# Redesigning a Binder for an SprT-like Protein, One Round at a Time

The target is an SprT-like family protein from Microbacterium.

Target sequence: MSDADYDFPRDEVVWEAGFAKERQYAIEHGVDVYVFESIDALHRATGITTISAQSRAFPQPTANGVGAIILLAQPVTLSAIVHEVTHVGLFWARRTARRKQRAYGWLADHPEQIAELIGNLSAVIWHSLPEEIARE

Starting binder sequence: MSQEDVAVGFLQSFLSKVRGGSSSKRTARMREGVINALRRLFPDDEEIRRKAEELEEAMESGDPEAIMERLREAIEALRRLAEEKERRRRRR

Every structure and outcome below is computed, inferred from how a structure prediction model scores the interface, and none is measured.

Round 1. The likely effect of valine in place of Phe10 and phenylalanine in place of Lys17 is that binding gets much weaker. Both residues sit on the binder's first helix. Phe10 lies against the target's Trp15, Ala17, Phe19 and Ser128, while Lys17 forms a salt bridge with the target's Glu16. The model cannot place the variant with confidence, so its new contacts are unknown. Valine is smaller and phenylalanine has no charge, so either loss may matter. The starting design remains the best design so far.

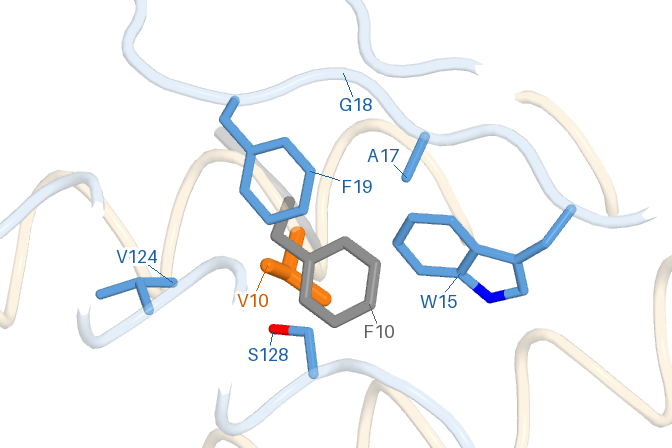
Valine in place of the binder's Phe10, laid onto the earlier design's pose, with the old side chain in gray, the new one in orange and target residues including Trp15, Ala17, Phe19 and Ser128 in blue. Here and below, any dashes link polar atoms that lie close in one sampled model; the description keeps to bonds found in a majority of the models.

Round 2. In comparison to the best design so far, the binder carrying glycine in place of Ala7 and valine in place of Glu32 shows essentially no predicted change in affinity for the target. Ala7, on helix 1, only grazes the target's Val124, and Gly7 loses even that. On helix 2, Glu32 touches the target's Pro130 but sits near Glu132, a like charge; Val32 keeps no steady contact. Losing a useful touch and an unfavorable charge pairing together may roughly cancel. Neither swap is kept.

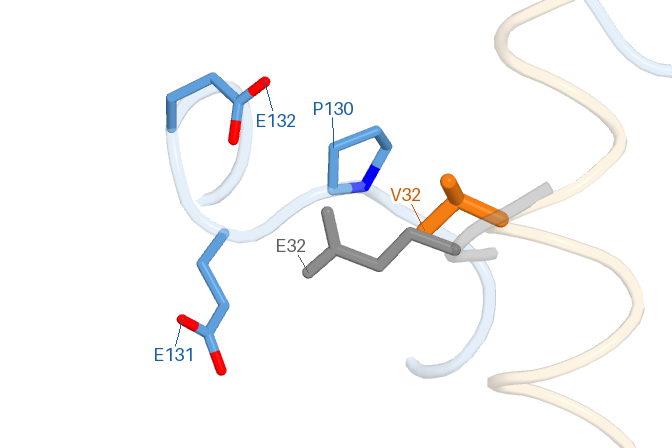
Valine in place of the binder's Glu32, near the target's Pro130, Glu131 and Glu132.

Round 3. My guess is that aspartate in place of Ser2 and leucine in place of Arg26 leaves predicted binding about unchanged. Residue 2, in the loop before helix 1, stays at the edge of the target's Asn120 either way. On helix 2, Arg26 packs against the target's Val13 and Glu16 and forms a salt bridge with Glu16. Leu26 gives up that charge pairing but rests on Val14 and Glu16. Elsewhere, the binder's Arg40 gains a salt bridge with the target's Glu131, which may help offset the loss. The best design so far is unaltered.

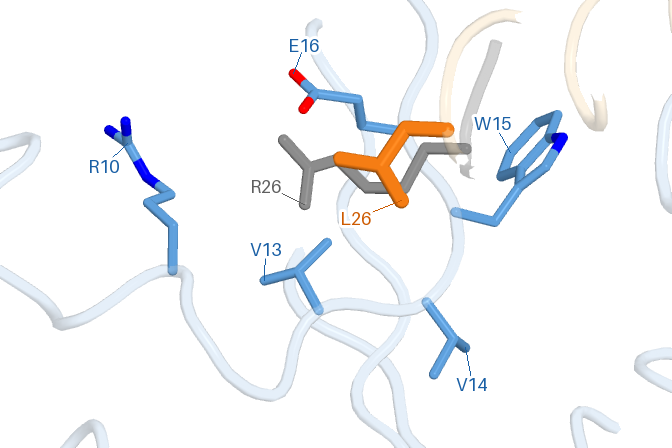
Leucine in place of the binder's Arg26, with the target's Val13, Val14 and Glu16 among the residues drawn.

Round 4. Binding-wise, the variant with valine in place of Ala7 and glutamine in place of Met30 is predicted to be improved. Val7 now packs against the target's Val124, which alanine scarcely reached. On helix 2, Met30 rested on the target's Ala17; Gln30 keeps that contact, adds Glu16, and its side chain hydrogen-bonds to Glu16's backbone. More greasy surface at 7 and a polar group at 30 both plausibly suit their surroundings, but the two swaps were not separated. Both carry forward into the new best design so far.

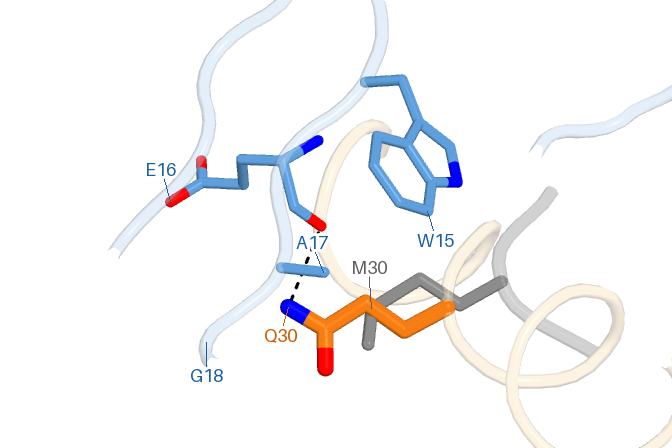
Glutamine in place of the binder's Met30, beside the target's Glu16 and Ala17.

Round 5. Carrying tyrosine in place of Asp5, the binder is probably a weaker binder than the best design so far. Asp5, on helix 1, lies only near the target's Ala20 and Lys21. Tyr5 reaches further, packing on Glu22 and Tyr25, and the binder's Asn36 gains a hydrogen bond to the backbone of the target's Leu129. On paper that is more contact, so the contacts do not explain the predicted loss. Asp5 stays.

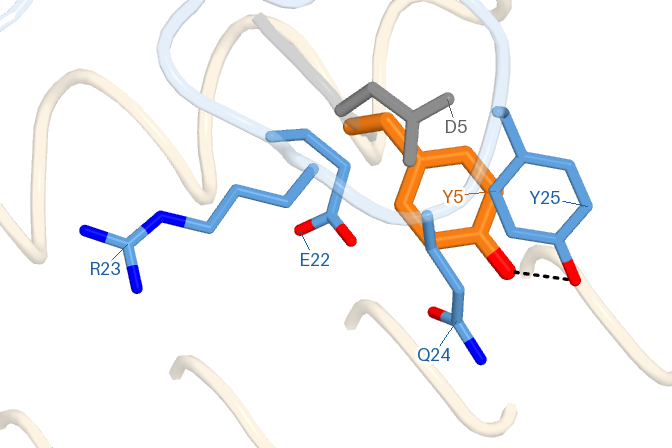
Tyrosine in place of the binder's Asp5, near the target's Glu22 and Tyr25.

Round 6. Consider isoleucine in place of Phe10 with glutamate in place of Arg29, which tends to worsen predicted binding by a wide margin. Phe10 packs on the target's Ala17, Phe19 and Ser128. Arg29, on helix 2, hydrogen-bonds to the backbone of Val14 and pairs its charge with the target's Glu132. No reliable pose emerges for the variant. Glutamate would reverse the charge near an acidic residue, a plausible problem, though isoleucine's share cannot be told apart. Phe10 and Arg29 both stay.

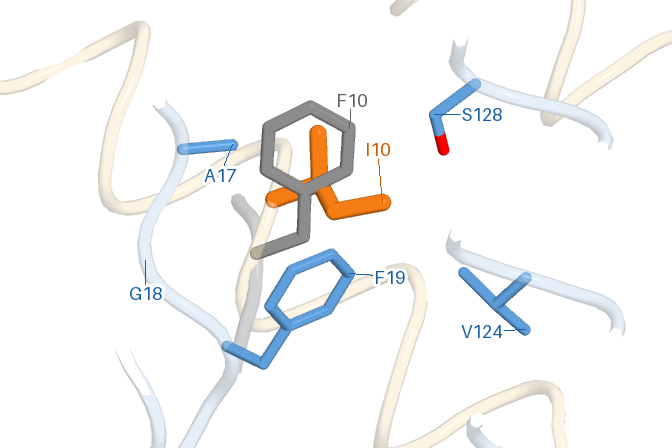
Isoleucine in place of the binder's Phe10, near the target's Ala17, Phe19 and Ser128.

Round 7. The likely effect of tyrosine in place of Phe10 and alanine in place of Gly33 is that binding gets much weaker. Tyr10 meets the same target residues as Phe10: Ala17, Phe19 and Ser128. On helix 2, Gly33 lies near the target's Ser128, whereas Ala33 packs on Pro130. Meanwhile the binder's Gln30 loses its contact and hydrogen bond with Glu16. Tyrosine's added polar hydroxyl may fit poorly in this largely greasy spot, but the pairing leaves that open. The best design so far stands.

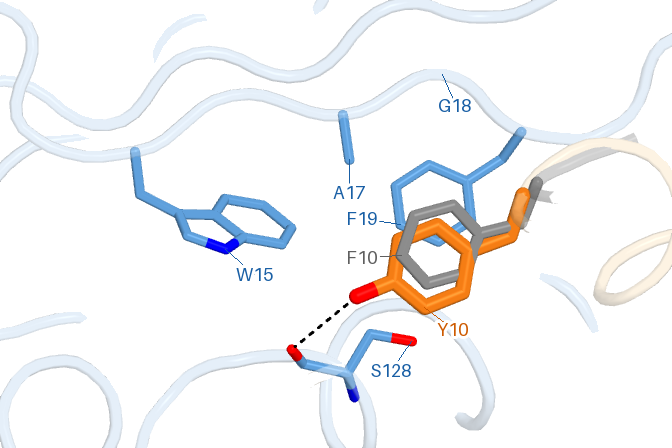
Tyrosine in place of the binder's Phe10, near the target's Ala17, Phe19 and Ser128.

Round 8. In comparison to the best design so far, the binder carrying isoleucine in place of Phe10 and asparagine in place of Gly33 shows a large predicted loss of affinity for the target. Before the swaps, Phe10 covers the target's Ala17, Phe19 and Ser128, and Gly33 sits close to Ser128. The variant has no trustworthy pose, so nothing can be said of its new contacts. Isoleucine is greasy but lacks the aromatic ring, which may matter here. Neither swap is carried forward.

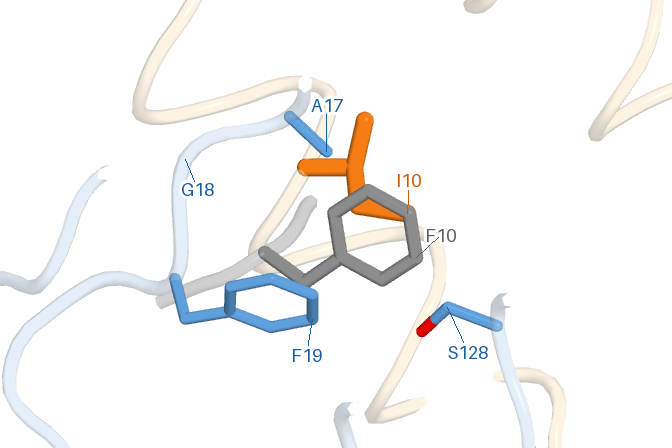
Isoleucine in place of the binder's Phe10, with the target's Ala17, Gly18, Phe19 and Ser128.

Round 9. My guess is that proline in place of Gly9 and threonine in place of Leu41 weakens binding severely. Gly9 runs close to the target's Gly18, Phe19 and Ala20 on helix 1, and Leu41 packs on Val124 and His127 from helix 2. The model settles on no dependable pose for the variant. Proline commonly disrupts helices, and threonine is smaller and more polar than leucine, so either could contribute. Gly9 and Leu41 remain.

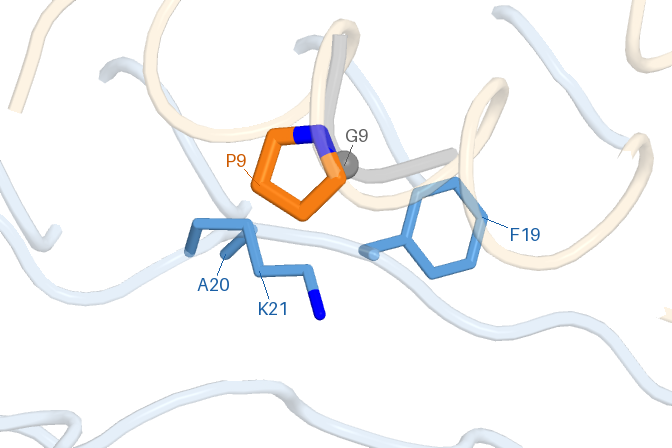
Proline in place of the binder's Gly9, laid onto the earlier design's pose, near the target's Phe19, Ala20 and Lys21.

Round 10. Binding-wise, the variant with asparagine in place of Ser2 and proline in place of Phe10 is predicted to be badly impaired. Asn2 stays on the fringe of the target's Asn120, as serine did. Pro10 keeps only Phe19 of Phe10's three partners, losing Ala17 and Ser128. Arg29 also loses its hydrogen bond to the backbone of the target's Val14, despite new contacts from the binder's Asn36 and Ala37. Proline's smaller side chain and poor fit within a helix offer a likely reason. Both swaps are dropped.

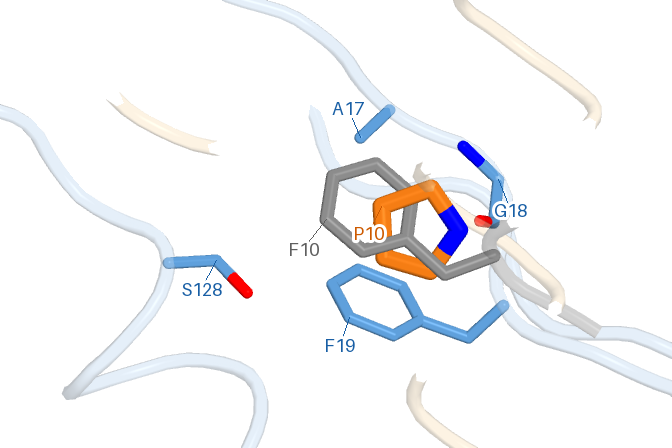
Proline in place of the binder's Phe10, near the target's Ala17, Phe19 and Ser128.

Round 11. Carrying isoleucine in place of Leu41, the binder is probably a stronger binder than the best design so far. Both side chains are greasy and pack on the target's Val124 and His127. Elsewhere, the binder's Val6 reaches Asn120, Val8 reaches Glu22, and Gly9 gains a backbone hydrogen bond with Ala20, while Gln3, Arg26 and Gln30 each lose a contact. Isoleucine's different branching may suit the spot, but the contacts do not settle it. Ile41 is carried forward.

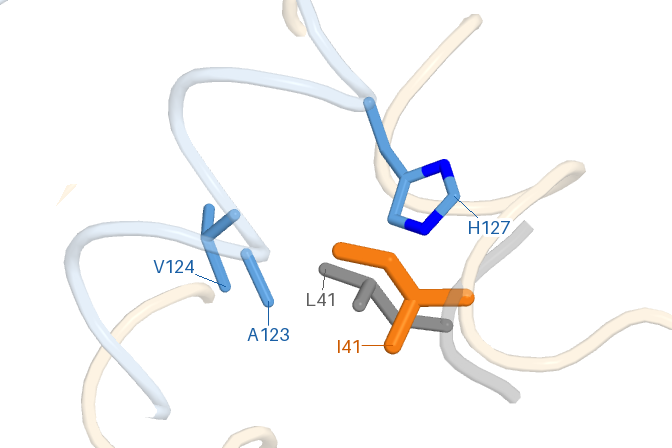
Isoleucine in place of the binder's Leu41, near the target's Val124 and His127.

Round 12. Consider asparagine in place of Gln3 with glutamate in place of Asn36, which tends to worsen predicted binding greatly. Asn3 still packs on the target's Asn120. On helix 2, Asn36 packs on Ser128 and hydrogen-bonds to its backbone; Glu36 merely comes near His127. The lost hydrogen bond is a reasonable suspect, though the swaps were made together. Gln3 and Asn36 stay.

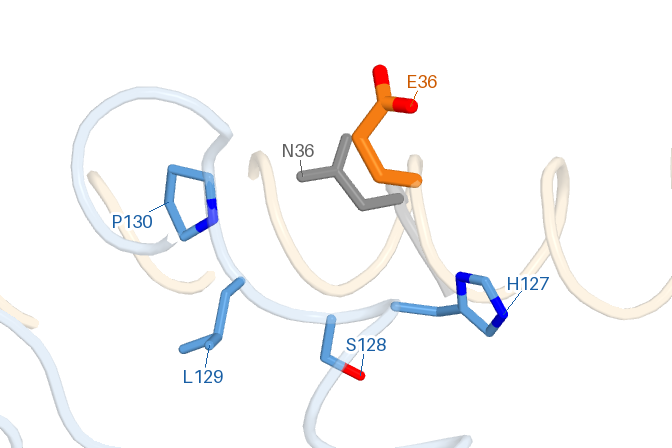
Glutamate in place of the binder's Asn36, near the target's His127 and Ser128.

Round 13. The likely effect of aspartate in place of Phe10 is that binding gets much weaker. Phe10 packs on the target's Ala17 and Phe19, and Asp10 keeps only Phe19. The binder's Arg29 also loses its hydrogen bond to the backbone of Val14. Here the swap stands alone, and putting a charge against greasy neighbors probably costs a good deal. Phe10 is retained.

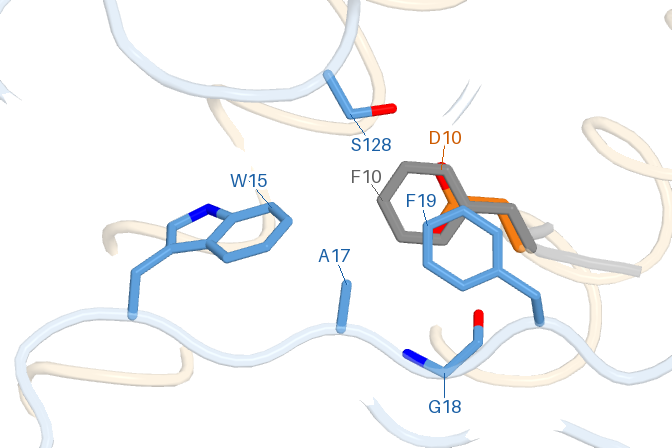
Aspartate in place of the binder's Phe10, near the target's Ala17 and Phe19.

Round 14. In comparison to the best design so far, the binder carrying leucine in place of Gln3 and tryptophan in place of Ile41 shows a predicted loss of affinity for the target. Leu3 still packs on Asn120, and Trp41 adds Ala123 to Val124 and His127. Yet Lys17 loses its salt bridge with the target's Glu16, and Gly9 its backbone hydrogen bond with Ala20. Tryptophan's bulk may be too much here, but leucine could share the blame. Neither swap carries forward.

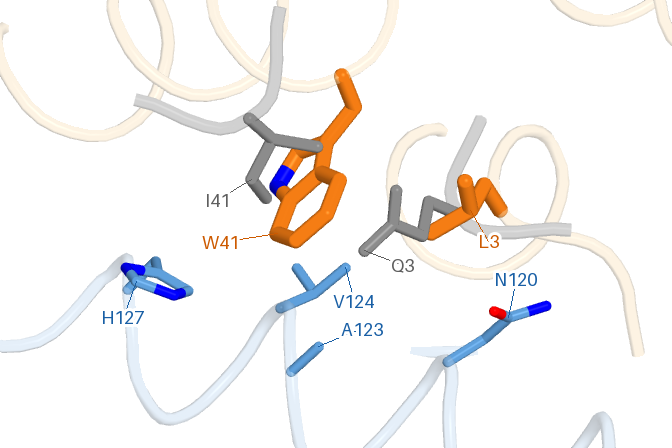
Tryptophan in place of the binder's Ile41 and leucine in place of its Gln3, near the target's Asn120, Ala123, Val124 and His127.

Round 15. My guess is that serine in place of Gln3 and leucine in place of Ala37 weakens binding substantially. Ser3 hydrogen-bonds to the target's Asn120, where glutamine packed. On helix 2, Ala37 lies lightly by His127 and Ser128; Leu37 packs on both and on Val124. Asp5 and Val8, however, lose contact with Glu22. Leucine's extra size may disturb the fit, though the pair hides which swap matters. Both are set aside.

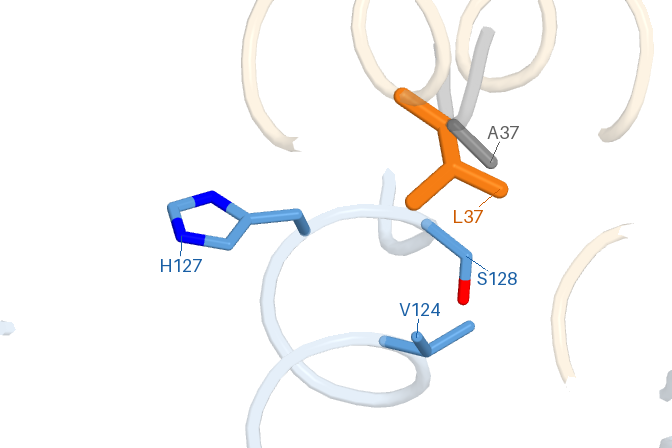
Leucine in place of the binder's Ala37, near the target's Val124, His127 and Ser128.

Round 16. Binding-wise, the variant with asparagine in place of Arg29 and glycine in place of Ile41 is predicted to be severely impaired. Asn29 keeps the hydrogen bonds to Val14 and Trp15 but not the packing on Val14. Gly41 loses Val124 and only skirts His127. Glycine has no side chain to cover that greasy patch, a likely part of the cost. Arg29 and Ile41 stay.

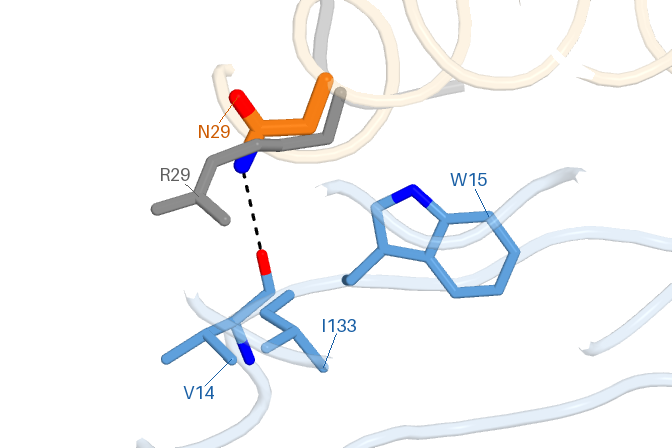
Asparagine in place of the binder's Arg29, near the target's Val14 and Trp15.

Round 17. Carrying asparagine in place of Gln12 and serine in place of Asn36, the binder is probably a much weaker binder than the best design so far. Gln12, on helix 1, skims the target's Ala20, Lys21 and Glu22; Asn12 has no lasting contact. Ser36 hydrogen-bonds to the backbone of His127 instead of Ser128 and loses its packing there. Serine's shorter side chain may be a poorer substitute, but the swaps are not separated. The best design so far is unchanged.

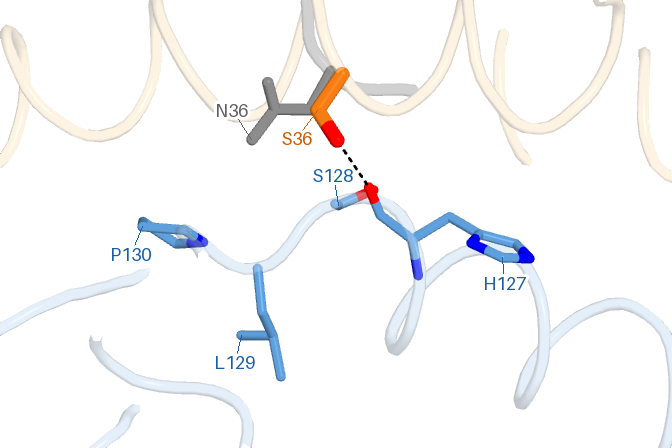
Serine in place of the binder's Asn36, near the target's His127 and Ser128.

Round 18. Consider threonine in place of Gly9 with methionine in place of Phe10, which tends to improve predicted binding. Thr9 keeps the backbone hydrogen bond with the target's Ala20 and adds packing on Phe19 and Ala20. Met10 keeps Phe19 but gives up Ala17. Arg26 gains a salt bridge with Asp32, while Asp5 and Val8 lose Glu22. Methionine is long, flexible and greasy, which may suit Phe19, though threonine could account for the gain. Both swaps carry forward.

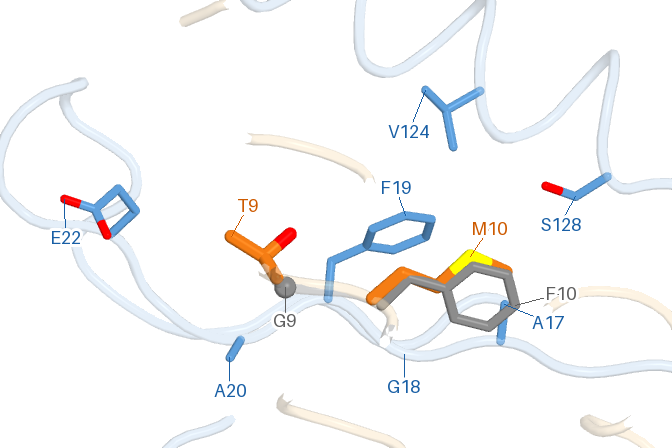
Methionine in place of the binder's Phe10 and threonine in place of its Gly9, near the target's Ala17, Phe19 and Ala20.

The round 18 design is the overall best, predicted to bind far better than the start. It carries Val7, Thr9, Met10, Gln30 and Ile41.

Final binder sequence: MSQEDVVVTMLQSFLSKVRGGSSSKRTARQREGVINALRRIFPDDEEIRRKAEELEEAMESGDPEAIMERLREAIEALRRLAEEKERRRRRR

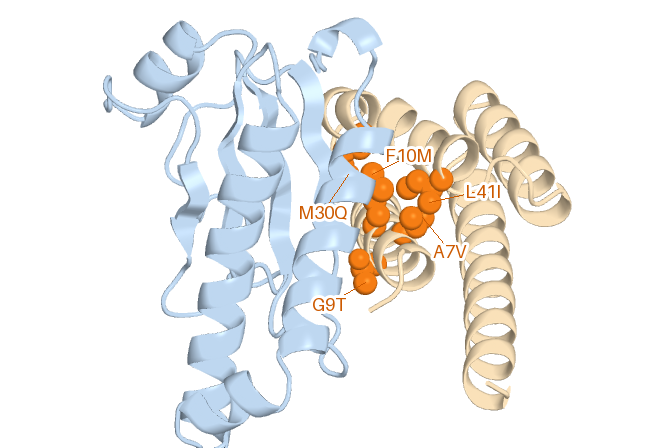
The whole final complex, with the target in pale blue, the binder in pale orange and the side chains that differ from the start as orange spheres.

What does this target want from a binder? The predictions favor a greasy face on helix 1, with Val6, Val7, Thr9 and Met10 lying along the target's Phe19, Ala20 and Val124. Position 10 looks the most sensitive: aspartate alone costs a lot, and valine, isoleucine, tyrosine and proline all fare badly in company. Methionine is the one replacement there that accompanies a gain, alongside Thr9.

On helix 2, position 41 favors a mid-sized greasy side chain against Val124 and His127. Isoleucine beats leucine on its own, while tryptophan, threonine and glycine appear only in losing pairs. Asn36, with its hydrogen bond to the backbone of Ser128, seems worth keeping, and Gln30 suits the edge near Glu16.

The target's acidic Glu16 and Asp32 favor positive partners such as Lys17, Arg26 and Arg29. The evidence is softer here, since leucine at 26 made little difference and the changes at 17 and 29 came with others. The predictions also advise against proline in helix 1, tyrosine at position 5 and, more tentatively, added bulk at position 37. More contacts alone do not promise a better binder: several losing variants gained some.